# Editing a minibinder against a Sphingomonas plasmid stabilization protein

The target is a plasmid stabilization protein from Sphingomonas.

Target sequence: MMLVFRREALEDLDSISVYVERMADRSVADGYDRRIRAKIATLVDFPNRGTDRPEFGDGVRSINFEGRYLILYRVADDRVLVTRVVAGAQDLSDLTP

Starting binder sequence: MKRVRLAPGRWALISKNGRRIYLVIIPADDPDAPADHVRVIEADDDPREFARALRRVERAARR

Predicted complex (target, then binder):
């Protein structure tokens, strides 16, 4: 299983890191980034663990990170494609098209 | 993030705060394709590697 990222997902991760650094500090932001990436990496071993999210597109699944972010991804052949990383339920309503 | 091509299929993404560089592989025939082999270089954690990566980025951006 290969882990790949849409550019938007990398932008989402960068925005989270910038936000956390601003609200707390660099150390907290680095910890968040490391933990989010570690959670994403588990999808290589358990690609079907996530919840089906057909409202975000065919084959889209999500996993939750610490109750604050949803990691949106798709599984195709031998790839796990991370498409977005979005804030909780409020931001889910903002993801329609 | 700023995106700078270092070589065919190899990109640097520079964080908004300028202290992080993502080195990634994106297929040369589709720059909008998913990124692979994501490596992060942080200014405070590895200042020598960050400086080398930043100089490579600056050199590539002048082309």

All structures and outcomes here are computed rather than measured, so real binding may differ.

## 1. Lys16Arg/Arg19Glu/Asp36Leu

Does the Lys16Arg/Arg19Glu/Asp36Leu variant bind better or worse than the starting design? Worse, by prediction. These binder loop edits keep a positive charge at 16, reverse one at 19 and trade an acid for a hydrophobic side chain at 36. Neither design has a reliable placement on the target, so contacts cannot explain the drop. The start remains the running best.

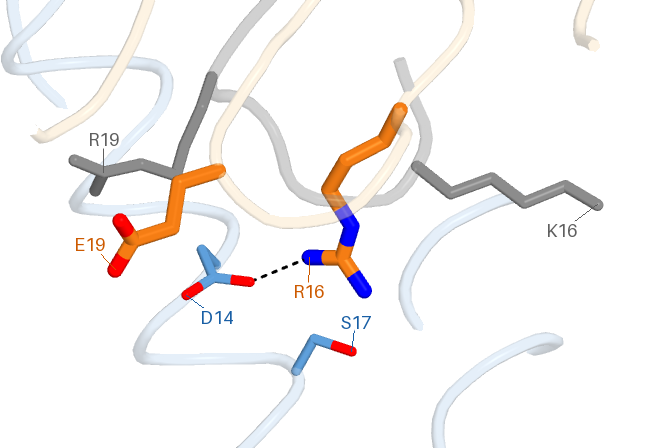
Lys16Arg/Arg19Glu near target Asp14 and Ser17, with the old binder laid onto the new pose, old side chains in gray, new ones in orange and target residues in blue. The close-ups each come from a single predicted structure, whose polar contacts are dashed; the text follows the consensus of the predictions, so the two can differ.

## 2. Ser15Phe/Arg20Pro/Asp44Thr

After Ser15Phe/Arg20Pro/Asp44Thr, how well is the binder expected to bind? Probably less well than before. Binder positions 15 and 44 lie in loops, while 20 is in the third strand, where proline would remove a backbone hydrogen-bond donor. That may matter, but the pose is uncertain and no edit can be singled out.

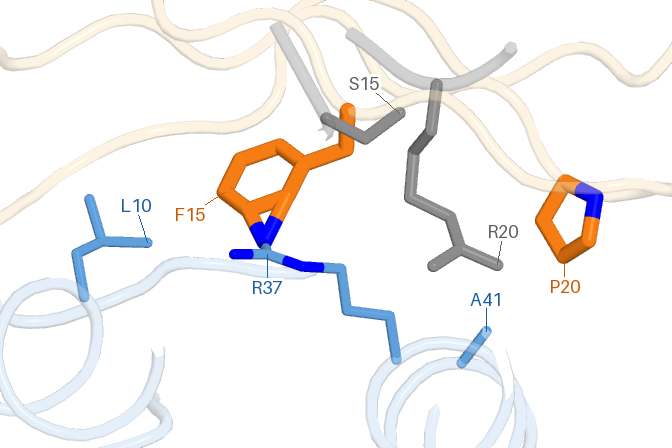
Arg20Pro/Ser15Phe with target Leu10, Arg37 and Ala41, the old binder overlaid on the new pose.

## 3. Ser15Tyr/Pro34Thr/Val38Met

Does Ser15Tyr/Pro34Thr/Val38Met hurt or help? It hurts predicted binding. The binder's loops gain an aromatic ring, lose a rigid proline and exchange a compact valine for a flexible methionine. Without a dependable pose, the cause stays open.

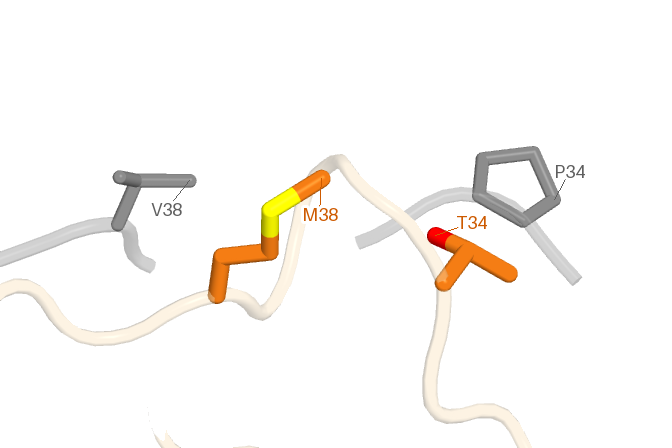
Val38Met/Pro34Thr, the old binder overlaid on the new pose, with no target residue close enough to draw.

## 4. Arg3Pro

How does Arg3Pro alter the way the binder recognises the target? Modelled recognition worsens. Proline removes a positive charge from the binder's first strand and restricts its backbone, but neither version docks clearly enough to compare contacts.

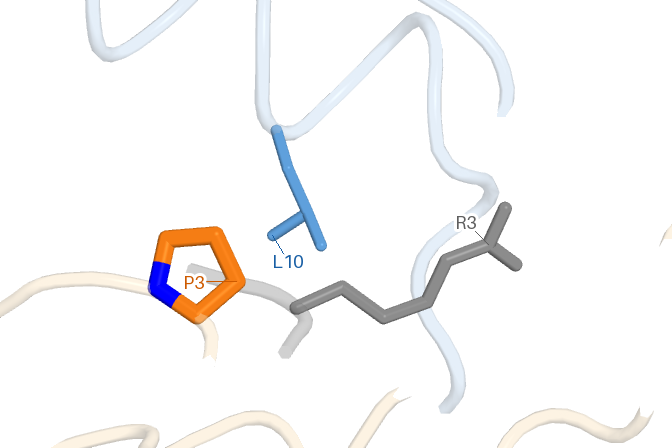
Arg3Pro with target Leu10, the old binder overlaid on the new pose.

## 5. Arg19Val/Ala43Glu/Asp45Leu

Does Arg19Val/Ala43Glu/Asp45Leu make the binder hold on more tightly or more loosely? More loosely, the prediction says. Two charged loop residues of the binder turn hydrophobic, and a loop alanine becomes an acid. The complex remains too uncertain to show why this fares worse.

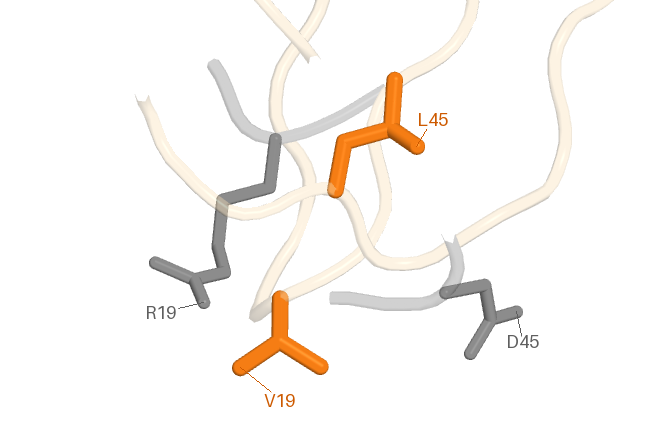
Arg19Val/Asp45Leu, the old binder overlaid on the new pose, with no target residue in drawing range.

## 6. Tyr22Asn

Would skipping Tyr22Asn mean missing a better binder? No, predicted binding declines. A small amide replaces an aromatic ring in the binder's third strand. Losing that broad surface could cost packing, though there is no trustworthy pose to confirm it.

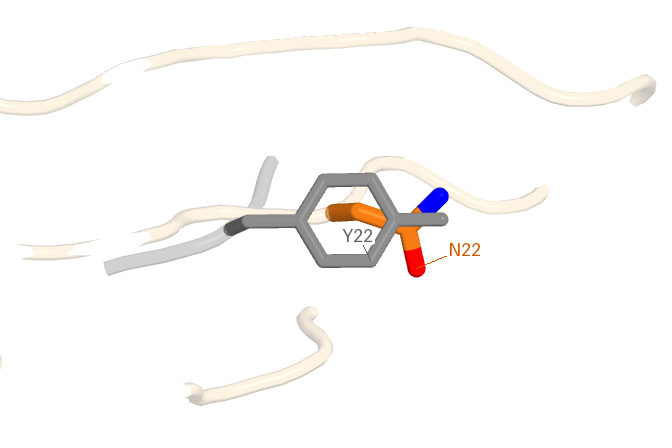
Tyr22Asn, the old binder overlaid on the new pose, with no target residue near enough to show.

## 7. Arg20Thr

Is the Arg20Thr variant a better or worse binder than the running best? Worse, as computed binding drops. Threonine generally suits strands such as this one, but lacks arginine's reach and charge. With the binder's placement unresolved, no particular contact can be blamed.

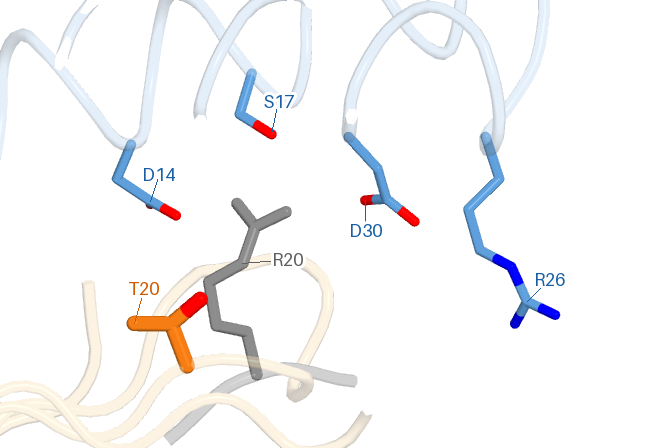
Arg20Thr with target Asp14, Ser17, Arg26 and Asp30.

## 8. Tyr22Thr

How well is the binder predicted to bind after Tyr22Thr? Probably less well than before. The pose is again uncertain. Still, threonine and asparagine are both small and polar, and their shared result suggests that binder position 22 benefits from a large ring.

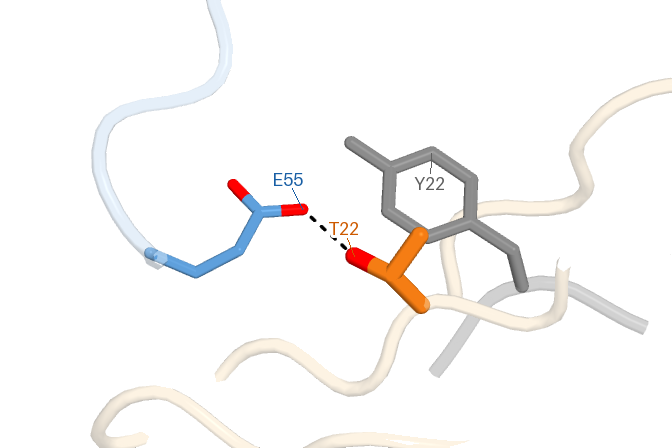
Tyr22Thr with target Glu55, the old binder overlaid on the new pose.

## 9. Arg3Asp

Does Arg3Asp help or hurt binding? It is predicted to hurt. Reversing the charge in the binder's first strand yields no convincing pose, and so no contacts to interpret. The starting design is still the running best.

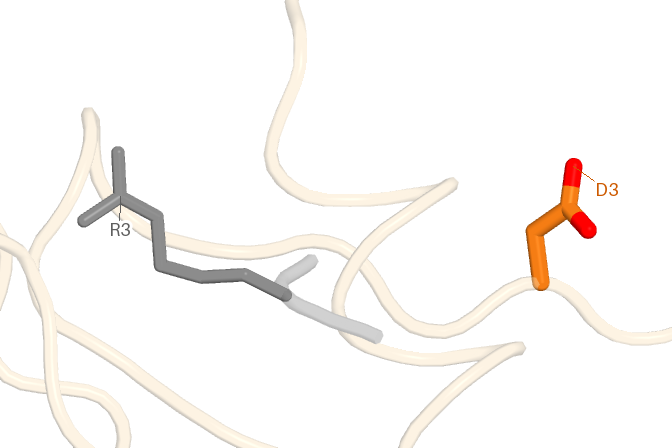
Arg3Asp, the old binder overlaid on the new pose, with no target residue close enough to appear.

## 10. Glu42Asn

What does Glu42Asn do to recognition of the target? Predicted recognition improves greatly, and this variant becomes the running best.

The binder now takes up a well-defined position, with Asn42 in its fourth strand hydrogen-bonding to Asp30 on a target helix. A neutral amide can donate a hydrogen bond to aspartate, whereas glutamate would repel it. Relief of that repulsion is a plausible explanation in this sequence, although the earlier design offers no reliable pose for comparison.

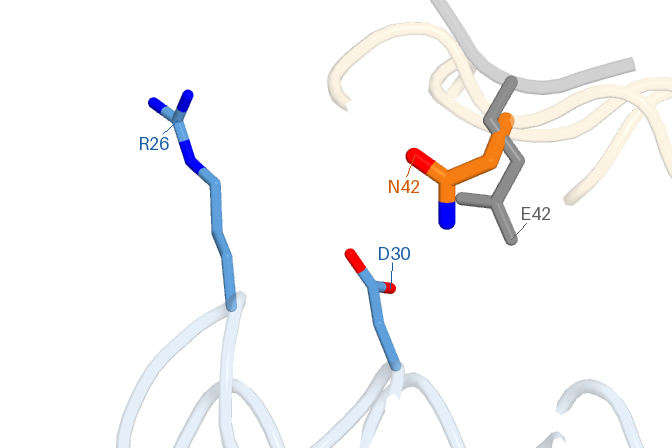
Glu42Asn with target Arg26 and Asp30.

## 11. Met1His/Leu13Phe/Asn17Gln

Is binding tighter or looser with Met1His/Leu13Phe/Asn17Gln? It is predicted to be far looser.

In the running best, binder Met1 lies against target Leu10, Glu11 and Asp14, with backbone hydrogen bonding to target Arg7 and Glu11. Binder Leu13, in the second strand, grazes target Leu10. Binder Asn17, in a loop, rests on target Val18 and hydrogen-bonds to target Glu21. The variant has no settled pose. Its new rings or longer amide may fit poorly, but their effects cannot be separated.

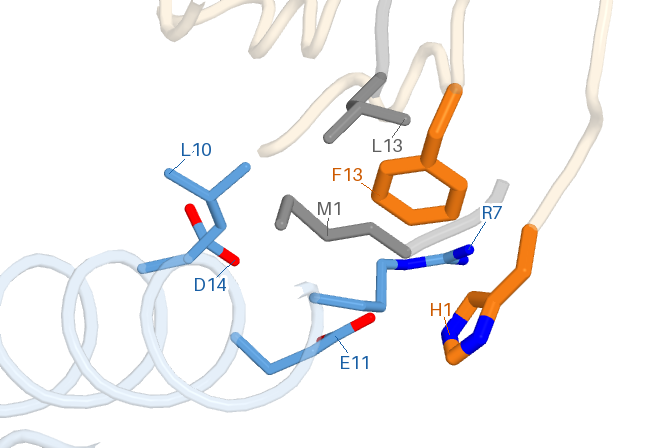
Met1His/Leu13Phe with target Arg7, Leu10, Glu11 and Asp14, the variant overlaid on the earlier pose.

## 12. Met1Glu/Ala35Phe

Would leaving out Met1Glu/Ala35Phe mean passing over a better binder? No, expected binding falls sharply, and the binder can no longer be placed reliably.

Glutamate at binder position 1 would put a negative charge beside target Glu11 and Asp14 and give up methionine's hydrophobic contact with target Leu10. Binder Ala35, in a loop, shares a backbone-to-backbone hydrogen bond with target Phe5, which a bulky ring might disturb. Either edit could be responsible.

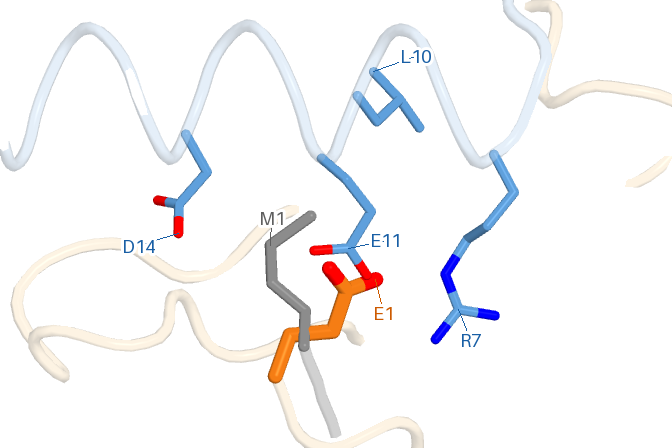
Met1Glu with target Arg7, Leu10, Glu11 and Asp14, the variant overlaid on the earlier pose.

## 13. Arg3Pro/Tyr22Trp

Does the Arg3Pro/Tyr22Trp variant bind better or worse than the running best? Better, by prediction, and both edits are carried forward.

Binder Tyr22 leans on target Asp14 and hydrogen-bonds to it. Trp22 keeps these interactions and extends to target Leu10 and Leu13, a hydrophobic patch suited to its larger ring. Binder Arg3 sits near the likewise positive target Arg7, which neutral Pro3 only brushes.

Elsewhere, target Arg7 gains packing from binder Leu13 and a salt bridge with binder Asp32, while binder Pro34 and Asp36 leave target Val4. Wider packing and reduced repulsion may both contribute. Arg3Pro alone fares worse in step 4, but that is a different background, so the credit cannot be assigned.

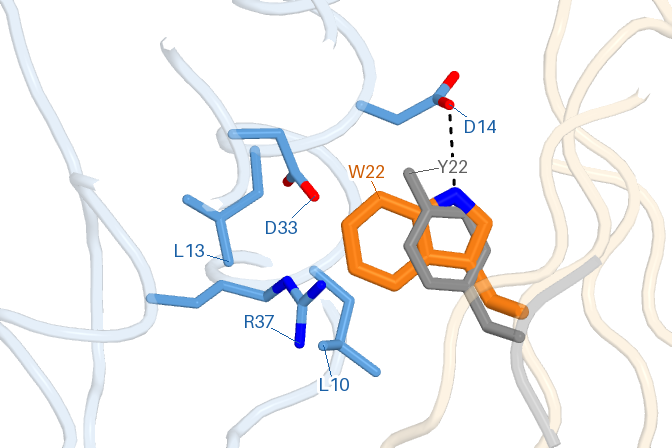
Tyr22Trp with target Leu10, Leu13, Asp14, Asp33 and Arg37.

## 14. Asn42Glu

After Asn42Glu, how well is the binder expected to bind? Probably far less well than before.

Binder Asn42 makes only light contact with target Asp30 in the running best. With glutamate, the pose shifts, and Glu42 instead packs against target Arg7 and forms a salt bridge with it. Binder Lys16 and Asn17 lose hydrogen bonds to target Asp14 and Glu21 respectively, and binder Asp45 loses its salt bridge to target Arg34. The new charge pair apparently cannot make up for the disruption.

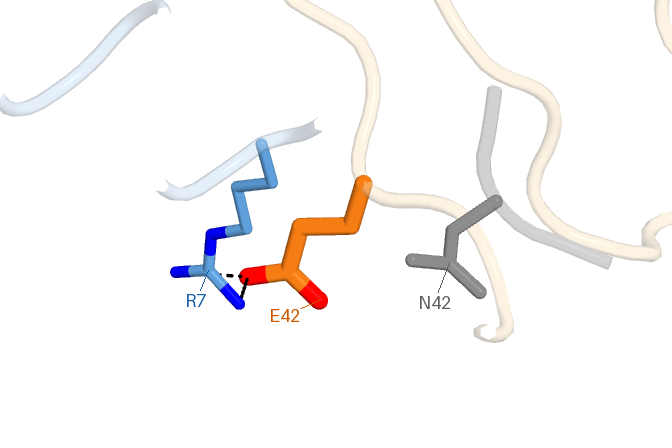
Asn42Glu with target Arg7, the old binder overlaid on the new pose.

## 15. Lys16Ser/Asn42Glu

Does Lys16Ser/Asn42Glu hurt or help? It hurts predicted binding badly. In the running best, binder Lys16 makes a backbone hydrogen bond to target Asp14 and also hydrogen-bonds to target Ser15, while binder Asn42 skims target Asp30. The variant has no dependable pose. Step 14 makes Glu42 the likelier cause, and serine at 16 does not compensate.

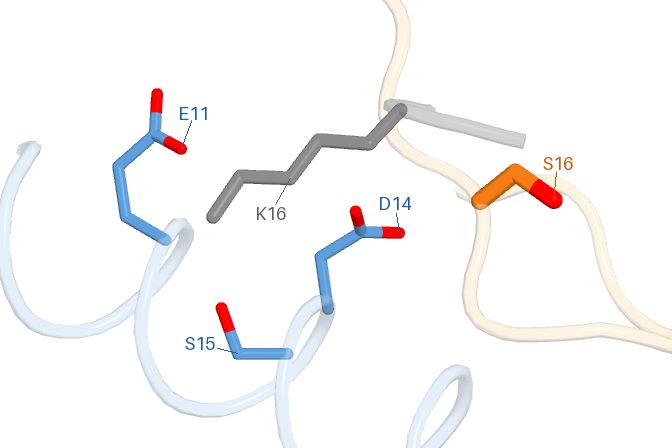
Lys16Ser with target Glu11, Asp14 and Ser15, the variant overlaid on the earlier pose.

## 16. Lys16Ser/Trp22Tyr

How does Lys16Ser/Trp22Tyr affect recognition? Modelled recognition is about the same, so the running best stays.

Binder Ser16 keeps the backbone hydrogen bond to target Asp14 and trades lysine's bond with target Ser15 for a further one to Asp14. Binder Tyr22 also holds target Asp14, but loses tryptophan's reach to target Leu10 and Leu13. A gain in the loop may offset a loss in packing, or both effects may be small.

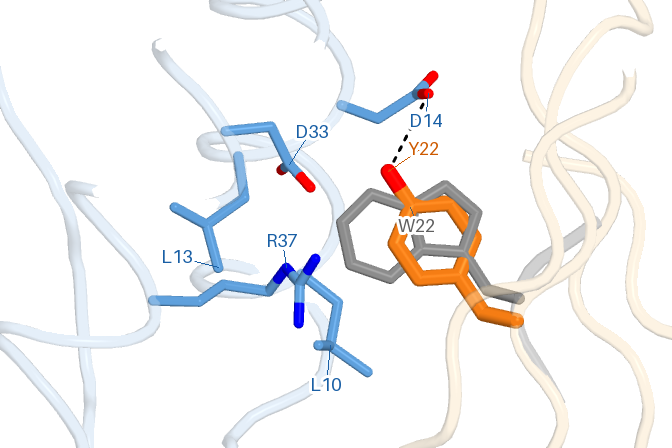
Trp22Tyr with target Leu10, Leu13, Asp14, Asp33 and Arg37.

## 17. Arg10Ile/Trp22Tyr

Does the Arg10Ile/Trp22Tyr variant bind more tightly or more loosely than the running best? More loosely, according to the prediction.

Binder position 10, in the second strand, has no consistent target contact with either side chain. Binder Tyr22 again gives up target Leu10 and Leu13. Binder Met1 also loses its packing on target Leu10 and its backbone bond to target Arg7. Thinner coverage of the leucines may outweigh gains such as a salt bridge from binder Arg20 to target Asp14, though Ile10 could also act indirectly.

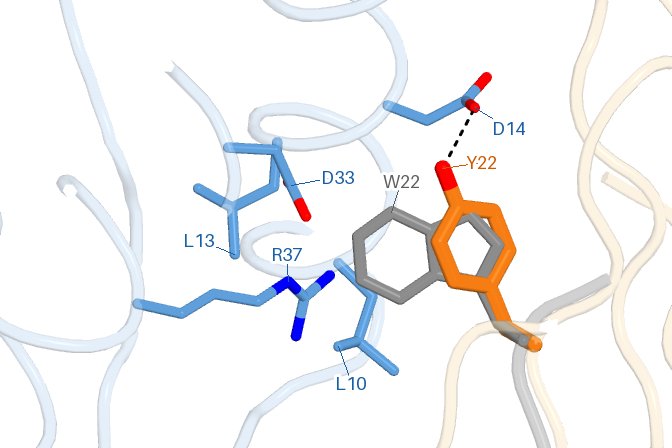
Trp22Tyr alongside target Leu10, Leu13, Asp14, Asp33 and Arg37.

## 18. Lys16Ser/Ile25Thr/Asn42Glu

Would dropping Lys16Ser/Ile25Thr/Asn42Glu mean missing a better binder? Yes, it is predicted to bind better, and it becomes the running best.

Where binder Asn42 only grazes target Asp30, Glu42 now forms salt bridges with target Arg34 and Arg37, despite lying near the target's acidic Asp30 and Asp33. Binder Ser16 again exchanges the bond to target Ser15 for one to target Asp14. Binder Arg20 gains a salt bridge to target Asp33, while the losses include binder Arg19's bridge to target Glu21.

This variant differs from the much poorer one in step 15 only by Ile25Thr, so that edit makes the difference in this background. Yet neither isoleucine nor threonine at this site in the binder's third strand touches the target consistently, so direct contacts do not explain it. Threonine may adjust the binder's shape so that Glu42 can pair with the target's arginines.

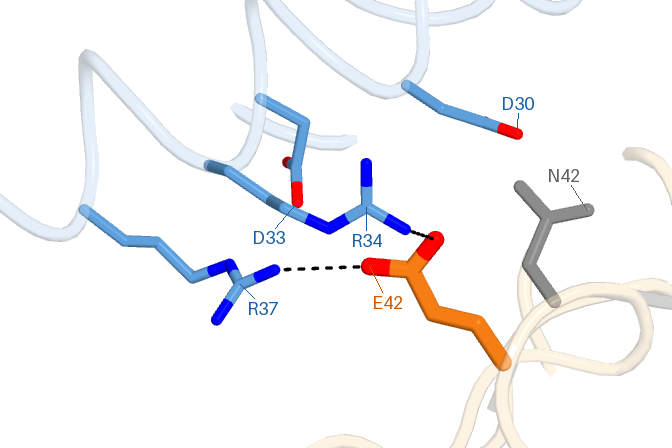
Asn42Glu with target Asp30, Asp33, Arg34 and Arg37.

## 19. Asp44Glu

Is the Asp44Glu variant a better or worse binder than the running best? Worse, as predicted binding drops, and the edit is not kept.

The longer side chain in this binder loop keeps the salt bridge to target Arg26, adds packing against it and escapes the like charge of target Asp30. However, binder Arg20 loses its salt bridge to target Asp33, and binder Glu42 loses its bridge to target Arg37. Those losses seem to outweigh both the local gains and new packing elsewhere, such as binder Pro34 against target Leu81.

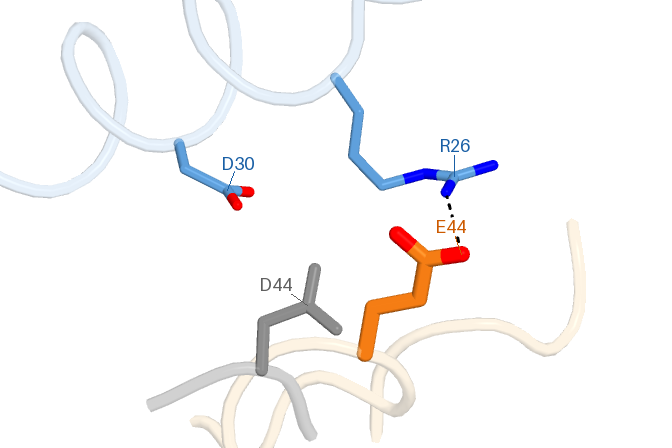
Asp44Glu with target Arg26 and Asp30.

## The overall best design

The best design comes from step 18 and is predicted to bind far better than the start, with a confidently modelled interface. It carries Arg3Pro/Lys16Ser/Tyr22Trp/Ile25Thr, with position 42 back at its original glutamate.

Final binder sequence: MKPVRLAPGRWALISSNGRRIWLVTIPADDPDAPADHVRVIEADDDPREFARALRRVERAARR

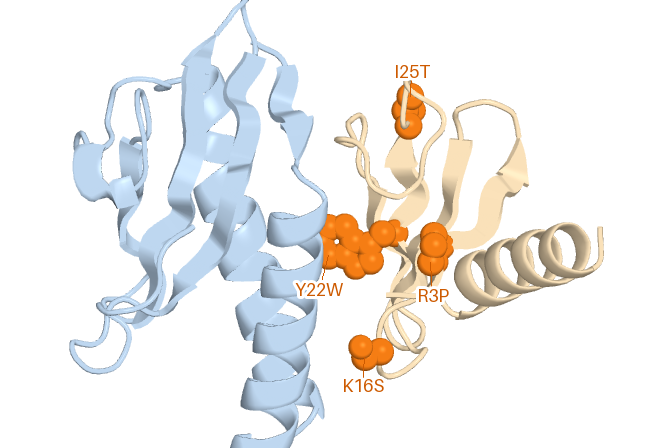
The whole final complex, with the target in pale blue, the binder in pale orange and side chains that differ from the start as orange spheres.

## What this target wants from a binder

Along the target helix bearing Leu10 and Leu13, the predictions favor hydrophobic cover bordered by hydrogen bonds. Binder Trp22 spans those leucines, and binder Met1 adds a flexible nonpolar side chain against Leu10. Small polar residues, binder Ser16 and Asn17, bond to target Asp14 and Glu21 respectively. Nearby, binder Asp32 pairs with target Arg7, while binder Ala35, Asp36 and Val38 hold the target's first strand through backbone hydrogen bonding and packing.

On the target's charged helix, the predictions favor complementary charges. Binder Arg20 meets target Asp30 and Asp33, binder Glu42 meets target Arg34 and Arg37, and binder Asp44 and Asp45 meet target Arg26 and Arg34 respectively. Binder position 42 depends on context: asparagine is strongly preferred with Ile25, and glutamate comes out ahead only alongside Thr25 and Ser16.

The predictions argue against small polar residues at binder position 22, replacing binder Arg20 with threonine, and lengthening binder Asp44. Variants that replace binder Met1 also fare very poorly, though always with other edits present. Above all, they favor judging an edit across the whole interface, since a promising new contact can come at the expense of others.